The binder covers a patch of a DUF3060 family protein from Roseateles, made of neighbouring strands and the loops between them. The strands carry several charged side chains, while the loops offer mostly valines, threonines and glycines, with an arginine and an aspartate nearby.

Target sequence: MRTSQPPIQIHRRLALAHLAGLGLLLTGCGGGSDEGNVYKLDGVRVKATVDKRGSYDIEVTGVDCELTVASDNRVGRLLITGVSNRVVVREGVTLDLIDFAGNSNRVEVPKGLKVRVVDSGSGNRVNER

The starting design is a helical minibinder of 73 residues: SPELFEAEKGFVRNVIRQFRRHRHQHHHSDRMRRLFRVMQQLYREEPDMRRFIENNPELMRDFERMERDIMGQ

The predicted pose of the binder on its target:
């Protein structure tokens, strides 16, 4: 119960995290962000589409999110560290690597897409459509 | 849904495991920060997840430690 802390009470900080979370809810529950040549998706039950010029990587850290990678995009690494996410890869996308570090994630790719898959998690799948 | 709840519990355990691996470093990665924000969202918005974390004292202690170390920077 009692823990070390700065003047901020632990129980109070968790309640204030609720207030900080309220601010995040007003601006969205997470989502995609473009930080250099990496597109990052995080949050809970977020749906997004990524469509960028040039080559980039993707990191998905969300829970129960859905990401669509727009046609003809060029993706190096798709790293998925979250759980229960779905990534839909459109036609014409190049994708060098799917790196599963989370669980129960699915990636749907077009038939004939050549991609390496590394899976250090469990329950992950890559399906062709 | 029961499947999603089990996956969410697994997610929380995985984030804490990653935090423990790097806890003594003076910096925390952007990925760790993003993972913790998702965990905070689960805790804040989902009563079942809040109870899960609170009913496991070690998980609750780690959650509080993460909030201090990651968000207090």

All structures and outcomes here are model predictions, with no experimental testing behind them. The binder's first helix lies against target Val63, Asp64 and Val83, and its second runs past target Lys40, Asp42, Val44, Glu59 and Thr61. Each mutant is built on the best design so far, the baseline, and compared with it.

With V38I/E67A, predicted binding is reduced. The model cannot place this mutant confidently, so there are no new contacts to read. Binder Val38 only grazes target Gly43, Val44, Thr61 and Val63, and Glu67 has no lasting contact. Isoleucine may be too bulky here, though the two substitutions cannot be separated.

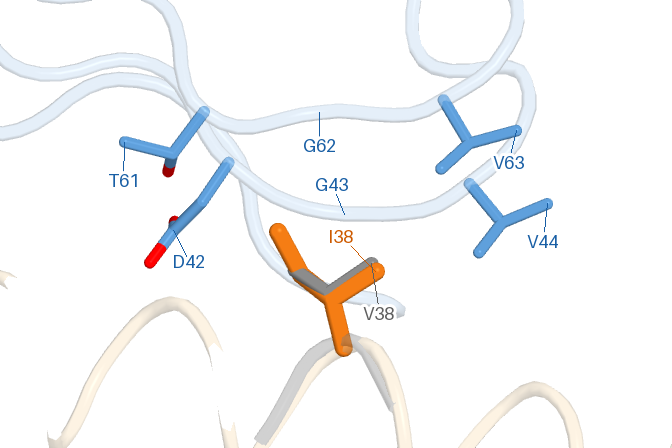
V38I on the earlier pose near target Gly43, Val44, Thr61 and Val63, with the old side chain gray, the new one orange and target residues blue. In every panel, a dashed line is a polar contact in that particular model; the text goes by what most predictions agree on, which may be fewer bonds.

V38T improves predicted binding greatly and becomes the baseline. Threonine is about the size of valine but has a hydroxyl in place of one methyl. It hydrogen bonds to the backbone of target Gly43 and Thr61 and nestles against Gly43, Gly62 and Val63. The likely benefit is a partner for backbone polar groups without added bulk. As the binder resettles, its Arg37 gains a salt bridge to target Asp42, while its Arg34 gives up the bridge to Glu59 and trades a hydrogen bond to Thr61 for packing.

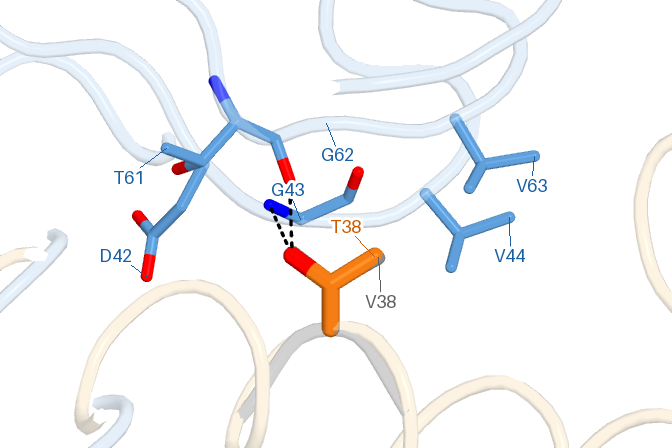
V38T in the new pose, with target Gly43, Thr61, Gly62 and Val63.

E54S leaves predicted binding essentially unchanged and is not kept. The binder moves somewhat, but neither side chain at this third-helix position engages the target.

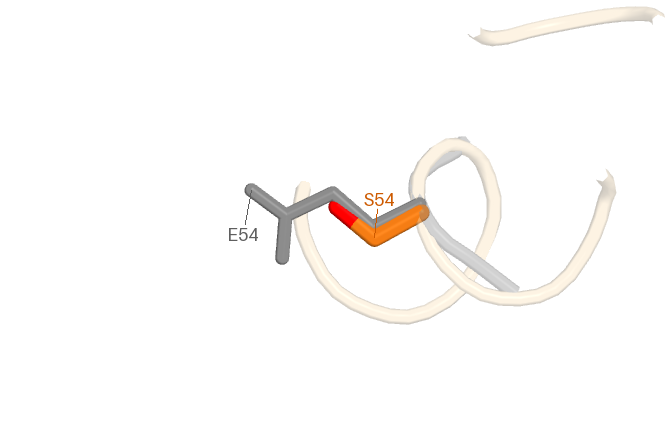
E54S, with no target residue close enough to draw.

For A7L/R37E, predicted binding is sharply reduced. Binder Ala7 lightly brushes target Val83 and Ser84, whereas the longer leucine rests against Ser104. Glu37 replaces the salt bridge to target Asp42 with two negative charges side by side. In the altered pose, binder Arg31 leaves target Glu59 for Leu79, and binder Leu42 loses Val63. Charge repulsion is a plausible cause, but the leucine may contribute.

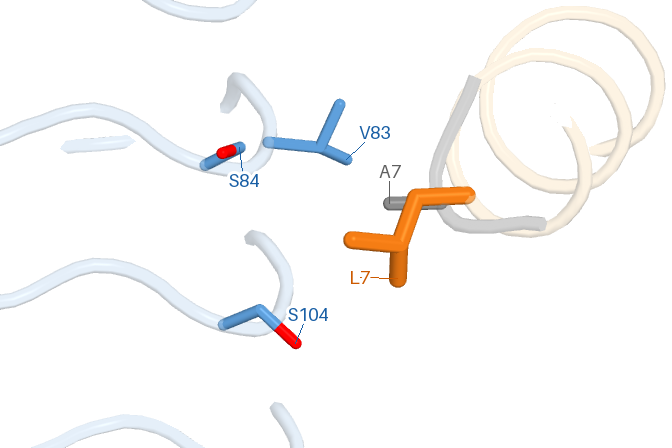
A7L beside target Val83, Ser84 and Ser104.

Predicted binding is improved by E8M/L35Y, and both substitutions join the baseline. Met8 keeps the contact with target Val63 but forfeits glutamate's salt bridge to Arg45. Tyr35 still lies against target Thr61, as leucine does, and also reaches Thr81, adding packing and a hydrogen bond. Binder Arg34 moves from target Asp42 back to Glu59 and regains its hydrogen bond to Thr61, while binder Arg31 is no longer close to the like-charged target Arg77. This mutant alone cannot say which substitution helps.

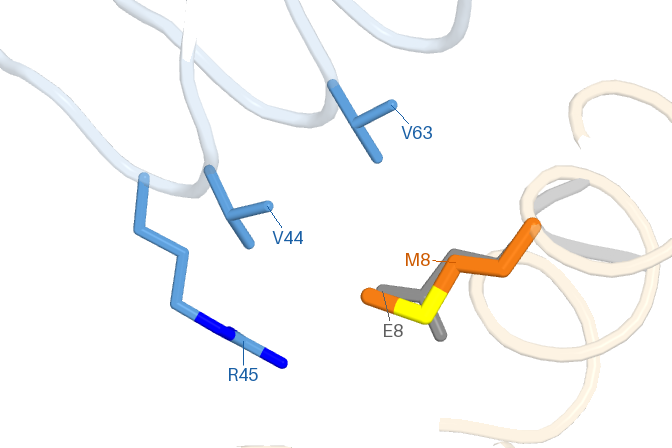
E8M in the new pose, near target Val44, Arg45 and Val63.

N14S/E67Q/M71D makes no real difference to predicted binding, so the baseline stands. Serine loses the faint touch of binder Asn14 on target Asn103, and positions 67 and 71 in the fourth helix stay out of the interface.

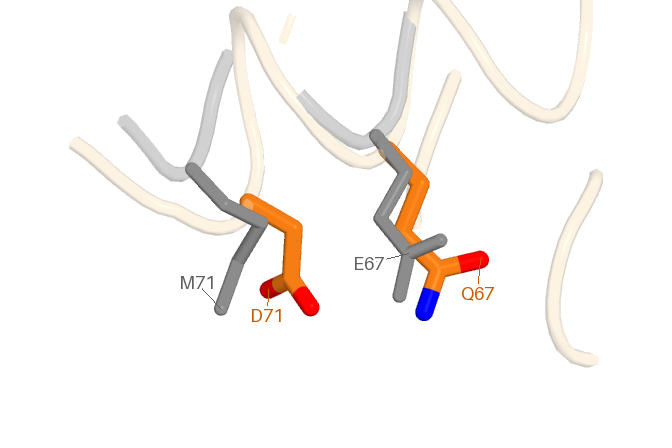
E67Q and M71D, with no target residue in drawing range.

F36D/R44Q reduces predicted binding. Neither position holds onto the target before or after, so any effect is probably indirect. Aspartate is a poor helix former and might unsettle the second helix. Binder Ala7 loses target Val83, and binder Arg34 swings from target Glu59 and Thr61 toward Ser33, Glu35 and Asp42.

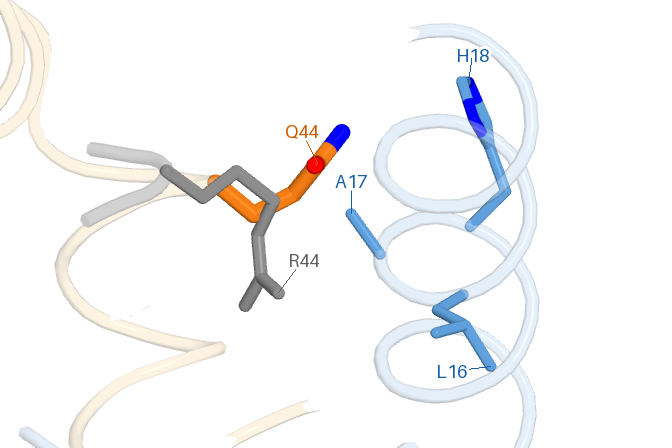
R44Q with target Leu16, Ala17 and His18.

After D48E, predicted binding is about the same, and the substitution is dropped. It preserves the charge at a third-helix position that has no regular partner on the target.

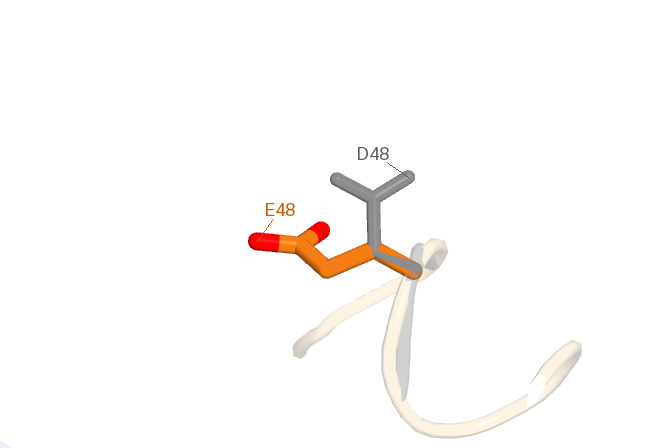
D48E, with no target residue near enough to show.

R31I/L42F brings a large reduction in predicted binding, and no reliable pose emerges. In the baseline, binder Arg31 forms a salt bridge with target Glu59, and binder Leu42 sits against target Val44 and Val63. Isoleucine cannot make that bridge, and phenylalanine may crowd the valines. Either could account for the loss.

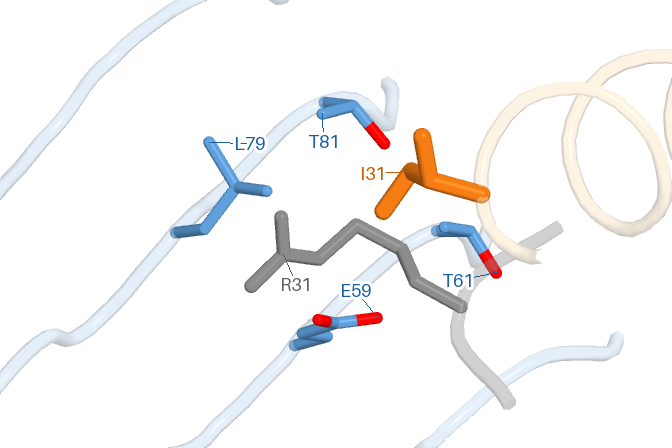
R31I near target Glu59, Thr61, Leu79 and Thr81.

Predicted binding holds level with E58D, which is not adopted. This shortens an acidic side chain in the fourth helix, and neither version settles against the target.

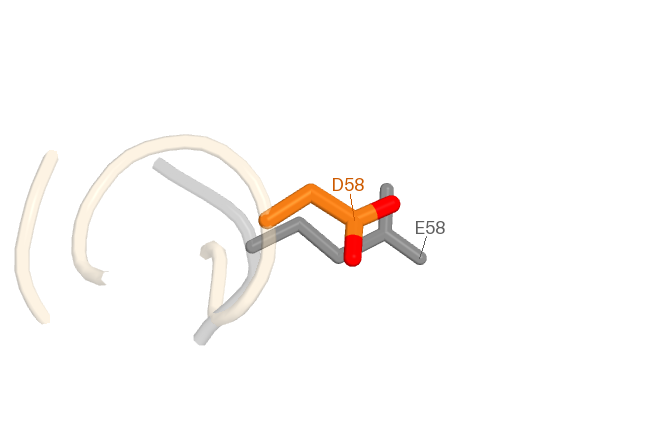
E58D, with no target residue close enough to appear.

In T38Y/R50Q/E54D, predicted binding is greatly reduced. The binder has no dependable placement. Positions 50 and 54 lie outside the baseline interface, and 54 has already tolerated serine, so suspicion falls on position 38. Tyrosine has a hydroxyl too, but at the end of a large ring that probably cannot fit where threonine meets target Gly43 and Val63.

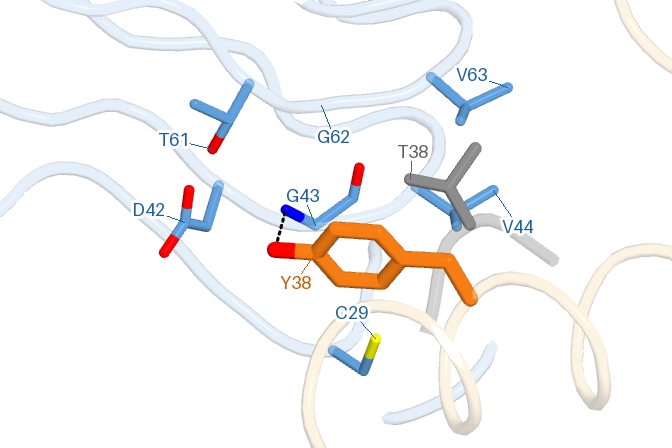
T38Y among target Cys29, Gly43, Val44, Thr61 and Val63.

The reversion Y35L reduces predicted binding, so tyrosine stays. Leucine retains target Thr61 but loses both the packing and the hydrogen bond with Thr81. Binder Arg34 again lets go of target Glu59 and its hydrogen bond to Thr61, pairing with Glu35 and Asp42 instead. Because Met8 is still present, this isolates a contribution from Tyr35, probably through its longer reach and polar tip. What Met8 adds remains unknown.

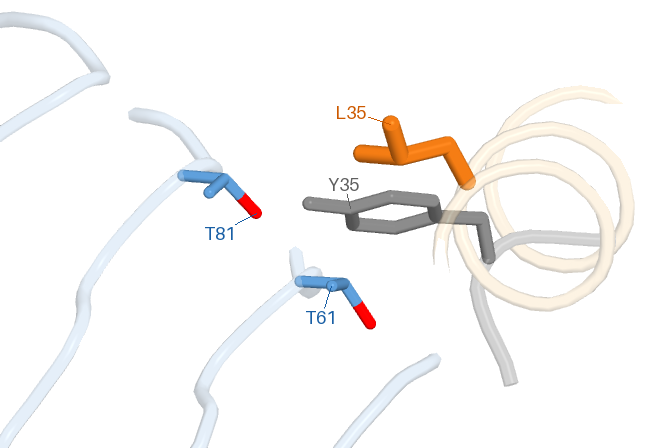
Y35L beside target Thr61 and Thr81.

With H26G/F36I/L59F, predicted binding is improved, and all three substitutions enter the baseline. They sit in a binder loop, the second helix and the fourth helix, respectively, and none makes a persistent target contact before or after. The pose adjusts, but the contacts do not explain the gain, and no single substitution can be credited.

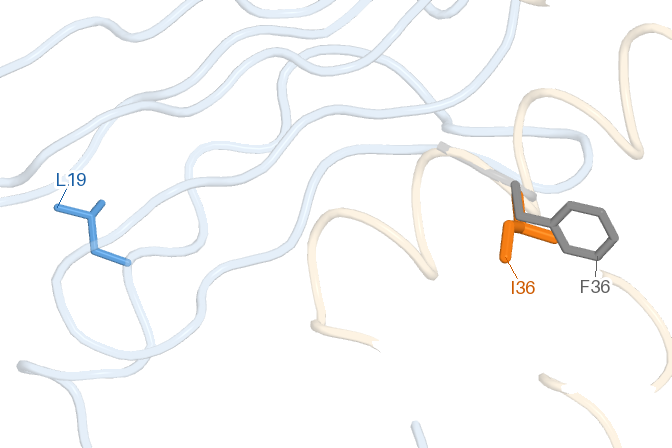
F36I with target Leu19.

Q25H/D48E/D69E leaves predicted binding much as it is and is not carried forward. All three positions remain clear of the target, and the two acidic swaps keep their charge.

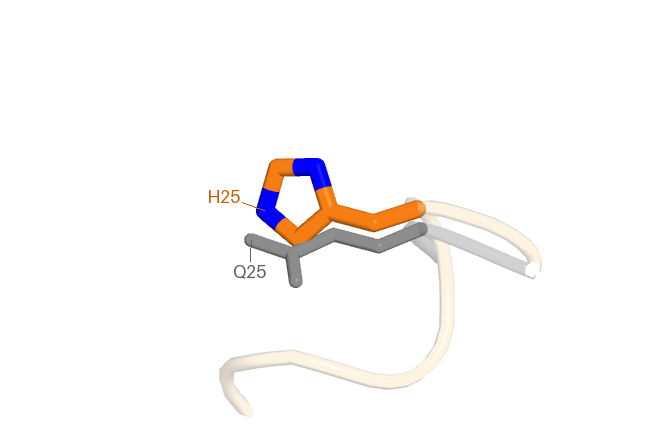
Q25H, with no target residue within drawing distance.

Predicted binding is heavily reduced by A7S/R31N/E46R. The model finds no convincing arrangement, so only the old contacts offer clues. Serine puts a polar group where binder Ala7 meets target Val83, and asparagine removes the charge that pairs with target Glu59. Arg46 would put a positive charge near target Arg45, where Glu46 forms a salt bridge. Their individual costs are unresolved.

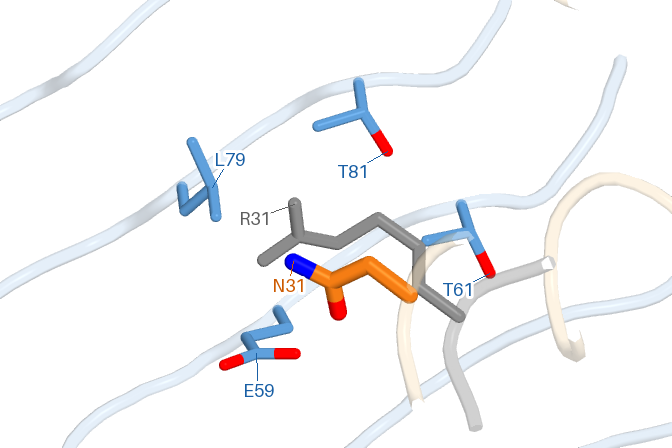
R31N near target Glu59, Thr61, Leu79 and Thr81.

L4R/M8L/L42R also reduces predicted binding severely, leaving the pose uncertain. In the baseline, binder Leu4, Met8 and Leu42 rest against target Asp64, Val63 and Val44, respectively. Arg4 could in principle pair with the aspartate, but Arg42 would bring a charge against a valine and near target Arg45. That may be the main problem, although no mutant tests it alone.

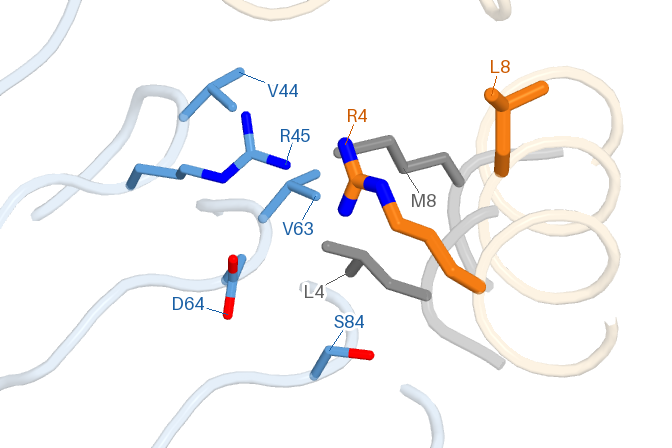
L4R and M8L on the earlier pose, with target Val44, Arg45, Val63, Asp64 and Ser84.

The best design overall carries E8M/H26G/L35Y/F36I/V38T/L59F. It has a confidently modelled interface, and its predicted binding is greatly improved over the start.

Final sequence: SPELFEAMKGFVRNVIRQFRRHRHQGHHSDRMRRYIRTMQQLYREEPDMRRFIENNPEFMRDFERMERDIMGQ

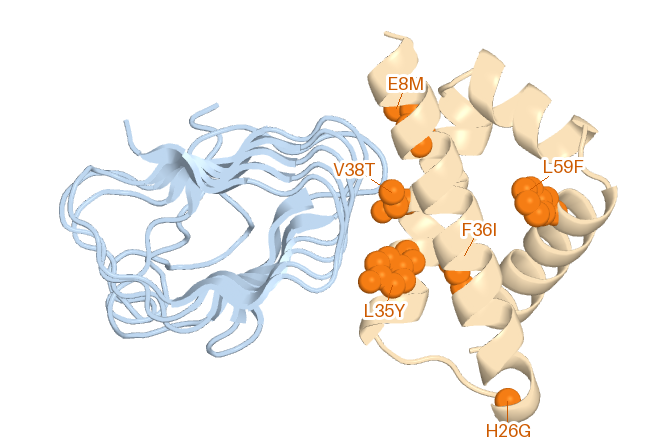
The final complex, with the target pale blue, the binder pale orange and side chains that differ from the start as orange spheres.

For this target, the predictions favor two well-placed hydroxyls on the binder's second helix. Position 38 suits a small threonine that hydrogen bonds to the backbone of target Gly43, and position 35 suits a tyrosine spanning target Thr61 and Thr81. These are the two choices supported by single substitutions.

Around them, the models favor nonpolar contacts and complementary charges, though this evidence comes from contacts and combined substitutions. Binder Ala7, Met8 and Phe11 cover target Val63 and Val83, Leu4 rests against target Asp64, and Gln41 and Leu42 meet target Val44. Binder Arg31 and Arg34 pair with target Glu59, Arg37 with Asp42, Asp30 with Lys40, and Glu46 with Arg45.

The predictions argue against extra bulk at binder positions 7, 38 and 42, a charge at 42, loss of the positive charge at 31, and charge reversal at 37 or 46. Conservative polar swaps away from the interface generally change little, but even positions without target contacts can matter when their chemistry changes substantially.